# Design review of a nanobody against a DsrE family protein

The starting design was a 120-residue nanobody, modelled against a mostly helical patch of a DsrE family protein from Pseudomonadota.

Target: MANIFMKSSWGSDDPTRAAMVFGHGNALARAGHSIRIFLVGEAAPLAIEAVRASLFPVGWPSLAEQWRECVALGVDILVCDACRQARGVTPESIKDSGARIGTPADFVAGVEWSDKIVAE

Starting binder: QVQLVESGGGMVQPGGSLRLSCAASGFDFDSLVLSWVRRAPGKGPEWVSDIIVKLDKTWYADSVKGRFTISRDNAKNTLYLQMNSLKPEDTALYYCARLTREDGRVREHWGQGTQVTVSS

Predicted structure:
């Protein structure tokens, strides 16, 4: 069992890359690891249900399905506060998604908590 | 031995209601997710609804939102699905499922299913 901090900046700009952090996070969580995913940049709008429902990776399950599994497995999803504000993502959407708002302090805490870091 | 037993299925006319139950026994380890999944004739499994235990959060597939309500009774270790305004498209074998963490690993447990048939 390891603490694994994951970071992704992909969203609707590349649906397949956007989904990879969740697919890999799900696999790692099923193997018994503790997972935190920190979403920055174009990944911040993934906290909006309509955005997740519209993104279909090539050869992978839908992003909505993979996000739902992450939340179900207890993967801790954080959405960059500055990035979400700049893109009009509300605190309500983030709460409804099962994620939470992440600050620079949360990023530092995640890195310090981790045994391994994976970035997309 | 762990066991999930669904009941409450049957035949009902369009617009009718049914309440499904899922009795669980033998679970002496943590449950992460309590779920309903259905399989219509000639189709693969379709996720219907979840309770995320740690967050006490419920989610619904779009096709059932506003018509179905998932709930649980912890004292009876029983999961429910209240199905209102039933449509022929809801005809399926309904399974309850649990995701658990056992010895650090995620395990899936499934019942045998209860048939719901919606027809005139």
């Amino acid at each position: 069992m390891a603490n694994i901090f994951m970071k992704s900046s992909w969203g609707s700009d590349d649906p397949t890359r956007a989904a990879m952090v969740f697919g890999h996070g799900n696999a790692l969580a099923r193997a018994g690891h503790s997972i935190r995913i920190f979403l920055v940049g174009e990944a911040a709008p993934l906290a909006i249900e309509a955005v997740r429902a519209s993104l279909f990776p090539v050869g992978w399950p839908s992003l909505a399905e993979q996000w739902r599994e992450c939340v179900a497995l207890g993967v801790d999803i954080l959405v960059c506060d500055a990035c979400r504000q700049a893109r009009g993502v509300t605190p309500e959407s983030i709460k409804d998604s099962g994620a939470r708002i992440g600050t620079p302090a949360d990023f530092v805490a995640g890195v310090e908590w981790s045994d391994k870091i994976v970035a997309e | 031995q762990v066991q999930l037993v669904e009941s409450g299925g049957g035949m009902v006319q369009p617009g009718g209601s049914l309440r499904l139950s899922c009795a669980a026994s033998g679970f002496d380890f943590d449950s992460l997710v309590l779920s309903w999944v259905r399989r219509a004739p000639g189709k693969g499994p379709e996720w219907v609804s979840d309770i995320i235990v740690k967050l006490d959060k419920t989610w619904y597939a779009d096709s059932v939102k506003g018509r179905f309500t998932i709930s649980r009774d912890n004292a009876k270790n029983t999961l429910y699905l209240q199905m209102n305004s039933l449509k022929p498209e809801d005809t399926a074998l309904y399974y309850c499922a649990r995701l658990t963490r056992e010895d650090g690993r995620v395990r899936e447990h499934w019942g045998q299913g209860t048939q719901v048939t919606v027809s005139s």

Every structure and effect on binding reported here came from computation, not experiment. Numbering is sequential along each chain and follows no antibody scheme.

Binder Val33 and Ile52 rested on target Ala72. Binder Trp59 covered target Arg68, Val71 and Ser97, with framework Trp47 also against Arg68, and binder Lys57 hydrogen-bonded to the target's Asp96 backbone. In CDR3, Val106 met target Arg30 and Leu73, while Glu108 formed a salt bridge with that arginine. Target Glu49 paired with framework Lys65 but also lay near the binder's like-charged Asp62.

## I52V/R101H

Ile52 in CDR2 lay against target Ala72, while Arg101 in CDR3 grazed target Ala29, Gly32 and Leu73. The binder bearing I52V/R101H underperformed its parent, the starting design, in the prediction. It could not be placed reliably, and the effects of the swaps could not be separated.

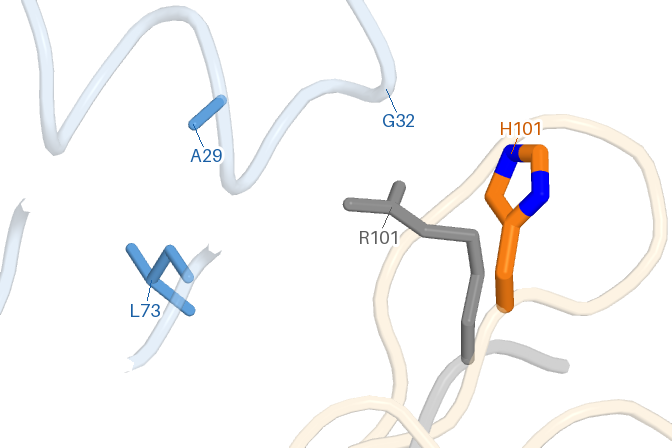
R101H near target Ala29, Gly32 and Leu73, with the old side chain gray, the new one orange and target residues blue. Here and below, any dashes link polar atoms that lie close in one sampled model; only those that persist from model to model count as bonds in the text.

## R101V

This swap changed only the lightly engaged Arg101. Under R101V, predicted affinity fell steeply, and no dependable pose emerged. Arginine's length or charge may have mattered, though its faint contacts did not explain so large a loss.

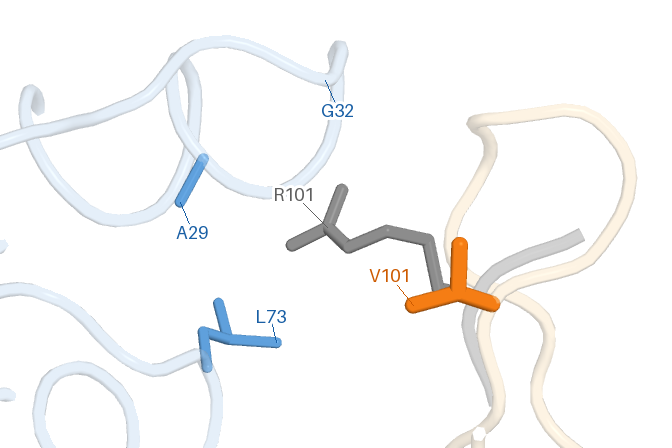
R101V laid onto the parent's pose, beside target Ala29, Gly32 and Leu73.

## K57L

Lys57 in CDR2 hydrogen-bonded to the backbone of target Asp96. K57L was predicted to leave the binder better able to bind, and it became the parent. Leucine lay against Asp96, whose backbone now bonded to binder Trp59. Binder Ile52 also gained contact with target Val71, and binder Leu55 with target Gly98. A shorter, nonpolar side chain probably let CDR2 settle more closely.

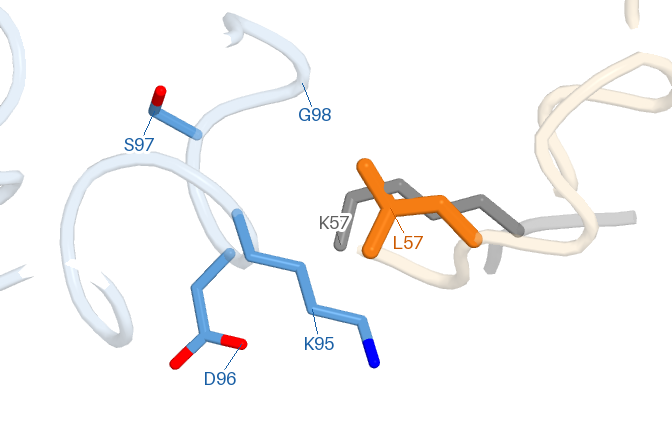
K57L beside target Lys95, Asp96, Ser97 and Gly98.

## K54R/V106Y

Lys54 in CDR2 had no lasting contact, and Val106 in CDR3 leaned on target Leu73. In the K54R/V106Y variant, modelled recognition was better, and both swaps were carried forward.

Arg54 bonded to the target's Val71 backbone and lay against its Gly74. Tyr106 met target Arg30 and Leu73 and bonded to the latter's backbone. These gains apparently outweighed losing binder Ile52's contact with target Ala72 and a bond from binder Arg101 to the Leu73 backbone. This variant alone could not divide the credit.

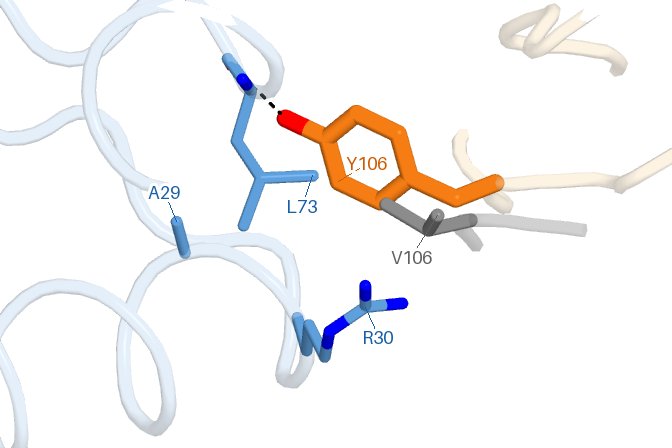
V106Y beside target Ala29, Arg30 and Leu73.

## L32I

Leu32 in CDR1 only brushed target Ala72. Relative to the parent, L32I made a far poorer predicted binder. Isoleucine brushed the same residue, so the contacts offered no explanation. Branching nearer the backbone may have disturbed the loop.

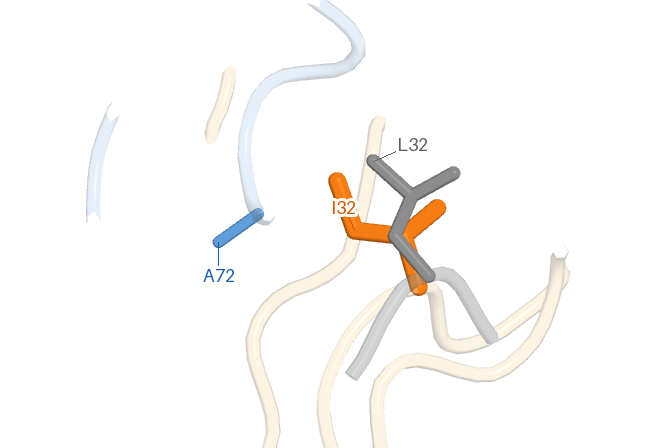
L32I near target Ala72.

## Y106R

Tyr106 lay across target Arg30 and Leu73, bonding to the Leu73 backbone. The binder bearing Y106R was computed to underperform the parent badly. Arginine kept both interactions with Leu73 and added a bond to the target's Ala29 backbone, but lost Arg30, while binder Arg54 lost its bond to target Val71. A positive charge probably sat poorly beside Arg30.

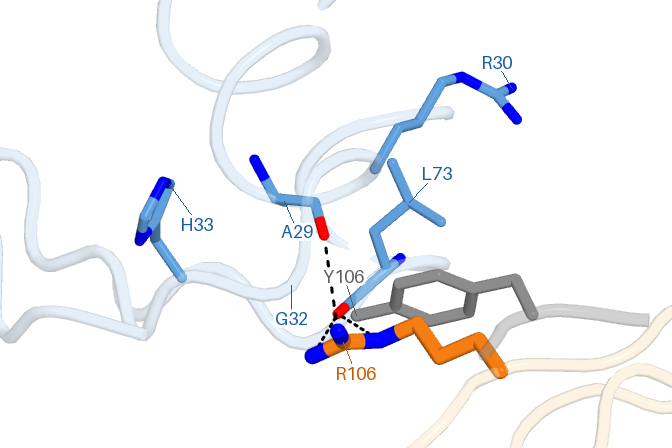
Y106R among target Ala29, Arg30, Gly32, His33 and Leu73.

## I52P

Ile52 now rested on target Val71. Under I52P, expected affinity dropped sharply. Proline made no lasting contact, and the binder sat differently. Its ring restricts the backbone and removes an amide hydrogen, which may have distorted CDR2.

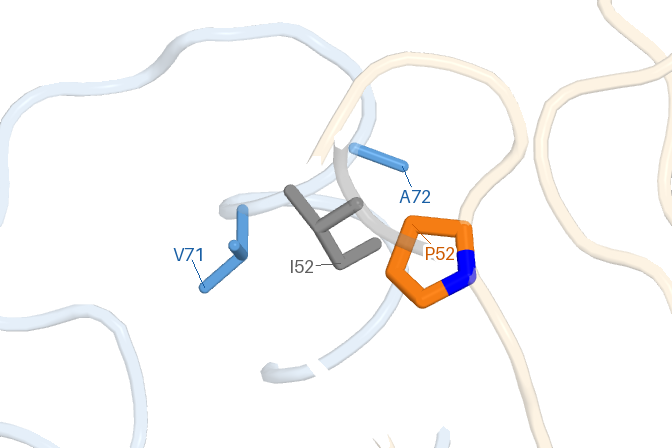
I52P near target Val71 and Ala72.

## W59R/L99V

Trp59 in CDR2 spanned target Arg68, Val71 and Ser97 and bonded to the Asp96 backbone, while Leu99 in CDR3 met target Ala72. W59R/L99V was predicted to leave the binder much less able to bind. No trustworthy pose resulted. Replacing a broad ring with a positive charge near Arg68 could have been responsible, as could shortening the leucine.

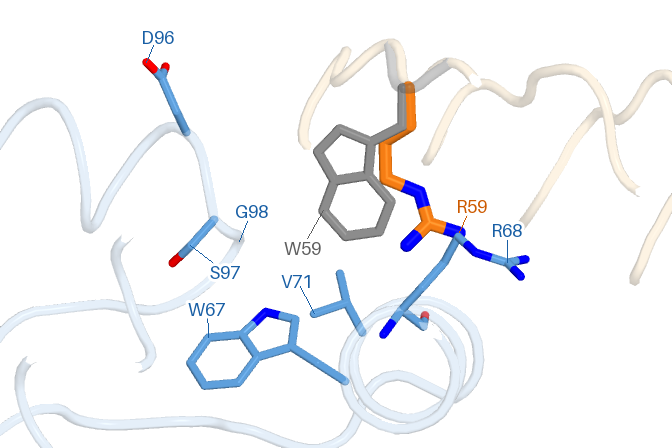
W59R laid onto the parent's pose, near target Trp67, Arg68, Val71, Asp96 and Ser97.

## I52F/W59N

Ile52 and Trp59 both touched target Val71, with the tryptophan also reaching target Arg68, Asp96 and Ser97. In the I52F/W59N variant, computed recognition was far poorer, and the binder's placement was uncertain. Asparagine was probably too small to replace the ring, and phenylalanine may have crowded Val71, but neither swap was tested alone.

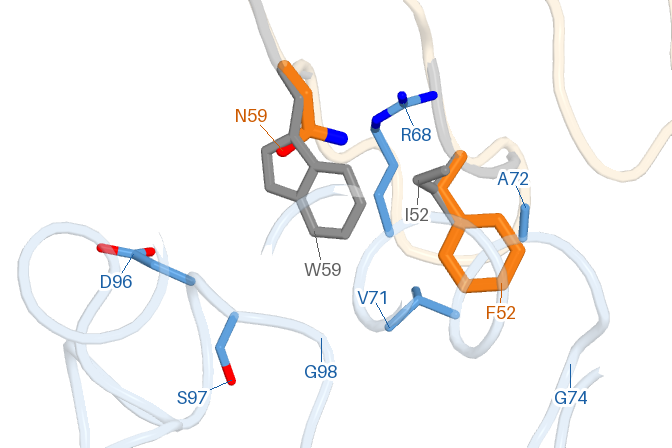
I52F/W59N laid onto the parent's pose, near target Arg68, Val71, Ala72, Asp96 and Ser97.

## D50N/R105N

Asp50 in CDR2 grazed target Arg68, and Arg105 in CDR3 had no regular target partner. Relative to the parent, D50N/R105N made a poorer predicted binder. The pose changed: Asn50 skimmed target Ala53, while Asn105 met target Arg87 and bonded to the neighbouring Gly88 backbone. Either lost charge may have helped favor the earlier orientation.

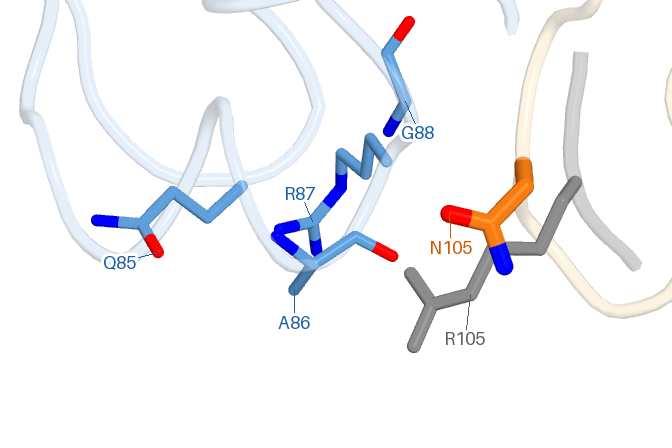
R105N near target Gln85, Ala86, Arg87 and Gly88, with the parent laid onto the new pose.

## R54L

Arg54 bonded to the target's Val71 backbone and lay over its Gly74. The binder bearing R54L fell far short of the parent in the prediction and could not be placed with confidence. Leucine's side chain cannot donate a hydrogen bond, a likely reason for the loss.

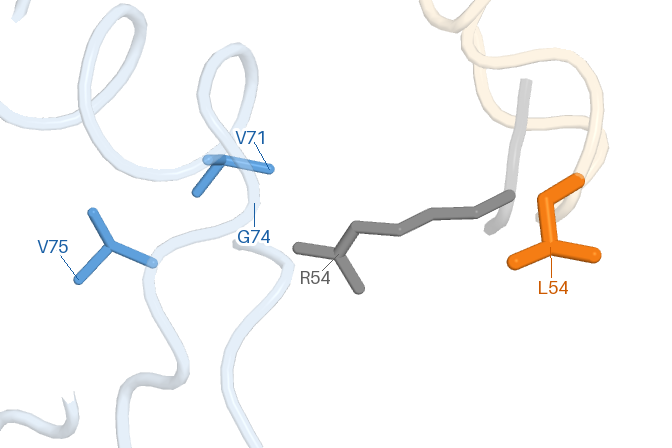
R54L laid onto the parent's pose, beside target Val71, Gly74 and Val75.

## S31I

Ser31 in CDR1 made no consistent contact with the target. Under S31I, predicted affinity rose, and this variant became the parent. Isoleucine made no consistent contact either, leaving the gain unexplained. An indirect effect on loop shape was one possibility.

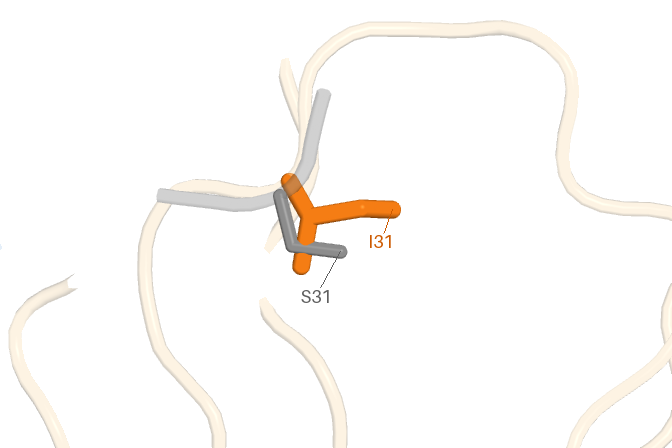
S31I, with no target residue close enough to be drawn.

## V33A

Val33 in CDR1 sat against target Ala72. V33A was expected to leave the binder about as able to bind, and the parent was retained. Alanine only skimmed Ala72, but binder Ile52 regained that contact and binder Glu108 paired again with target Arg30, perhaps compensating.

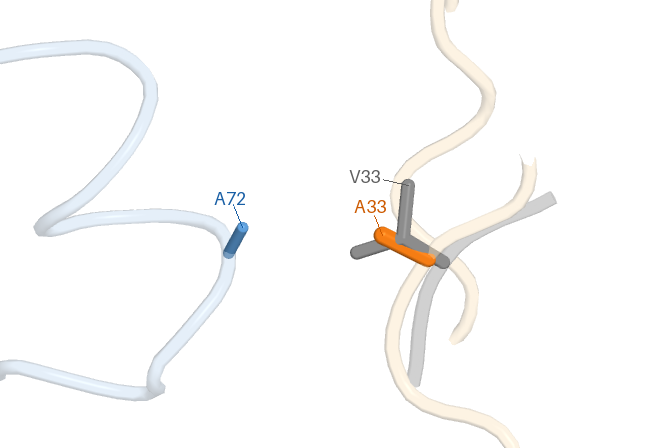
V33A beside target Ala72.

## L57K

Leu57 lay against target Asp96, and this swap restored the starting lysine. In the L57K variant, modelled recognition was much poorer, with no reliable pose. This supported a preference for leucine here, even though the neighbouring target residue was acidic.

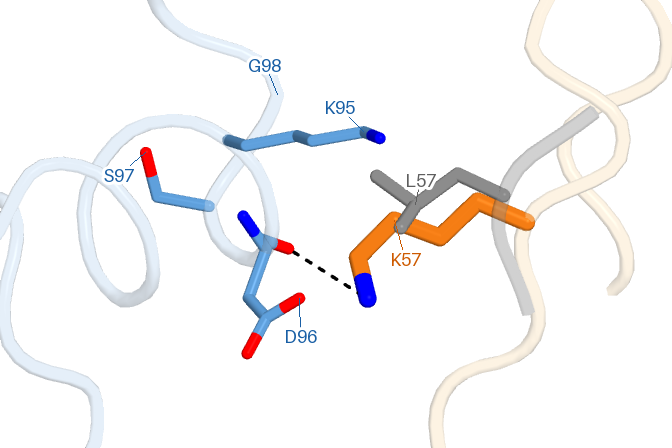
L57K near target Lys95, Asp96, Ser97 and Gly98.

## R54Q

Arg54 still reached target Gly74 and the Val71 backbone. Relative to the parent, R54Q made a much weaker predicted binder. Glutamine held no lasting contact. It can donate hydrogen bonds, so the position seemed to need arginine's reach or charged, flat tip as well.

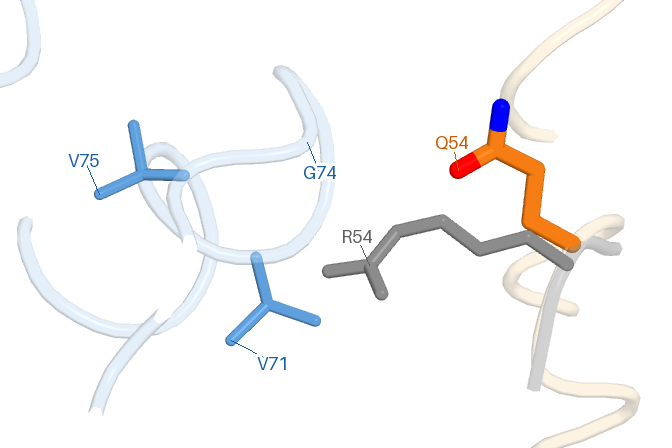
R54Q near target Val71, Gly74 and Val75.

## L99A

Leu99 rested on target Ala72. The binder bearing L99A was computed to underperform the parent by a wide margin. Alanine lost that contact, and binder Tyr106 lost its bond to the target's Leu73 backbone. Binder Arg101 bonded there instead, and binder Glu108 paired with target Arg30, without making up the loss. Leucine's bulk probably helped seat CDR3.

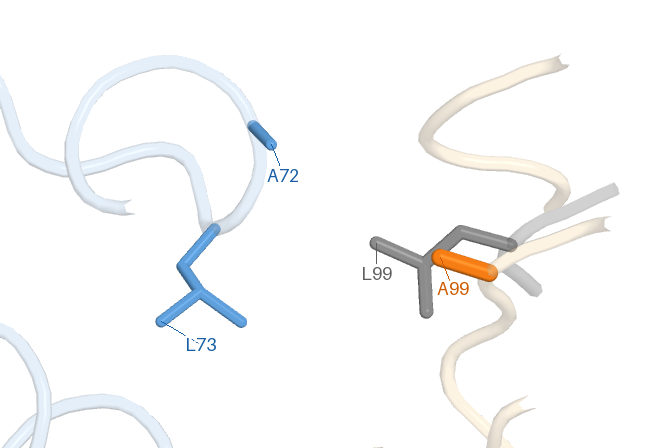
L99A near target Ala72 and Leu73.

## Y106L

Tyr106 combined contact with target Arg30 and Leu73 and a bond to the Leu73 backbone. Under Y106L, expected affinity declined. Leucine touched both residues but lacked the bond, and binder Leu99 came away from target Ala72. Nonpolar bulk apparently supplied only part of tyrosine's contribution.

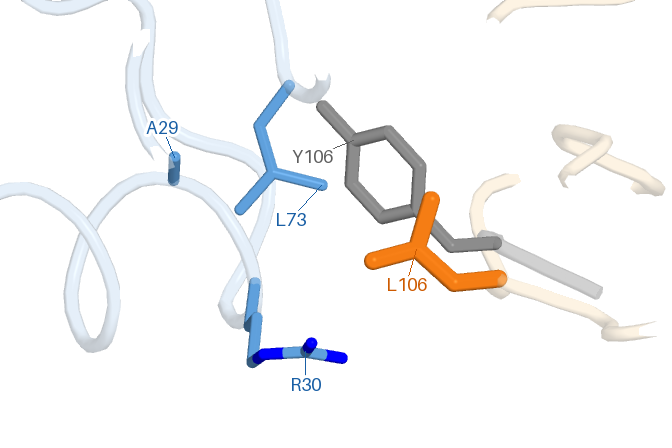
Y106L beside target Ala29, Arg30 and Leu73.

## V53I

Val53 in CDR2 had no persistent target contact. V53I was predicted to leave binding about unchanged, and it was not kept. Isoleucine found no target partner either, so the extra carbon probably had little to act on.

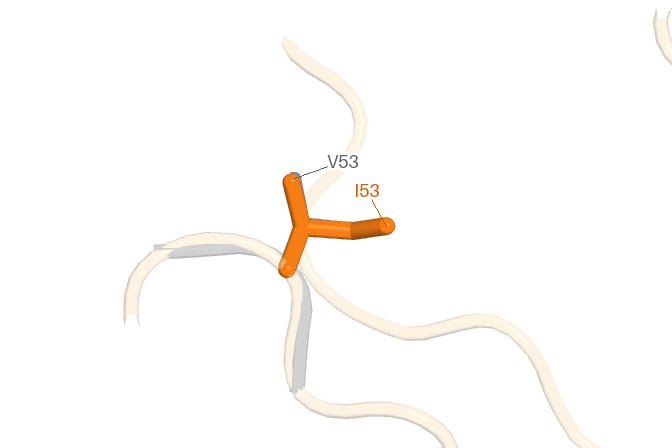
V53I, with no target residue near enough to be shown.

## The best design: S31I/K54R/L57/V106Y in context

The best design combined S31I, K54R, K57L and V106Y. Its predicted binding was far better than the start's, and its interface was modelled with moderate confidence.

Final binder: QVQLVESGGGMVQPGGSLRLSCAASGFDFDILVLSWVRRAPGKGPEWVSDIIVRLDLTWYADSVKGRFTISRDNAKNTLYLQMNSLKPEDTALYYCARLTREDGRYREHWGQGTQVTVSS

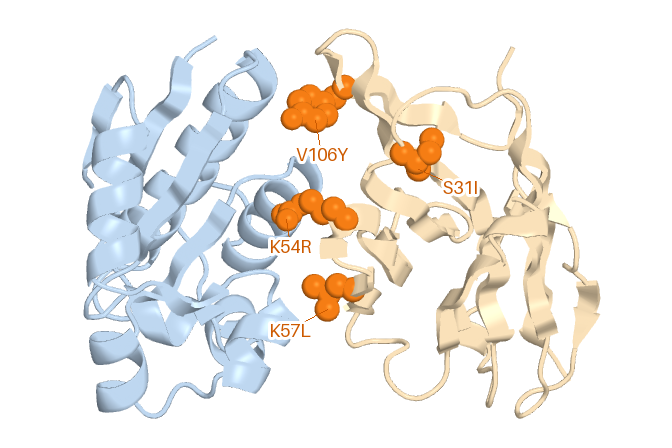
The whole final complex, with the target pale blue, the binder pale orange and side chains that differ from the start as orange spheres.

## What the predictions favored

The predictions favored nonpolar cover over target Val71, Ala72 and Leu73, together with hydrogen bonds to the target's backbone. In CDR2, that meant isoleucine at 52 against Val71, arginine at 54 reaching the Val71 backbone, and leucines at 55 and 57 against target Gly98 and Asp96. The broad ring of binder Trp59 spanned both regions, although it was only ever replaced alongside another swap. In CDR3, they favored leucine's bulk at 99 and tyrosine at 106, which both covered target Arg30 and bonded to the Leu73 backbone.

Binder Ile31, Leu32 and Arg101 were preferred for reasons their contacts did not reveal, while alanine at 33 and isoleucine at 53 were tolerated. The framework contacts with target Arg68 and Glu49 went untested.

On the binder, the predictions argued against proline at 52, shorter side chains at 54 or 99, positive charge at 57 or 106, and neutralizing Asp50 and Arg105 together. A salt bridge to target Arg30 appeared dispensable, since the best design lacked one.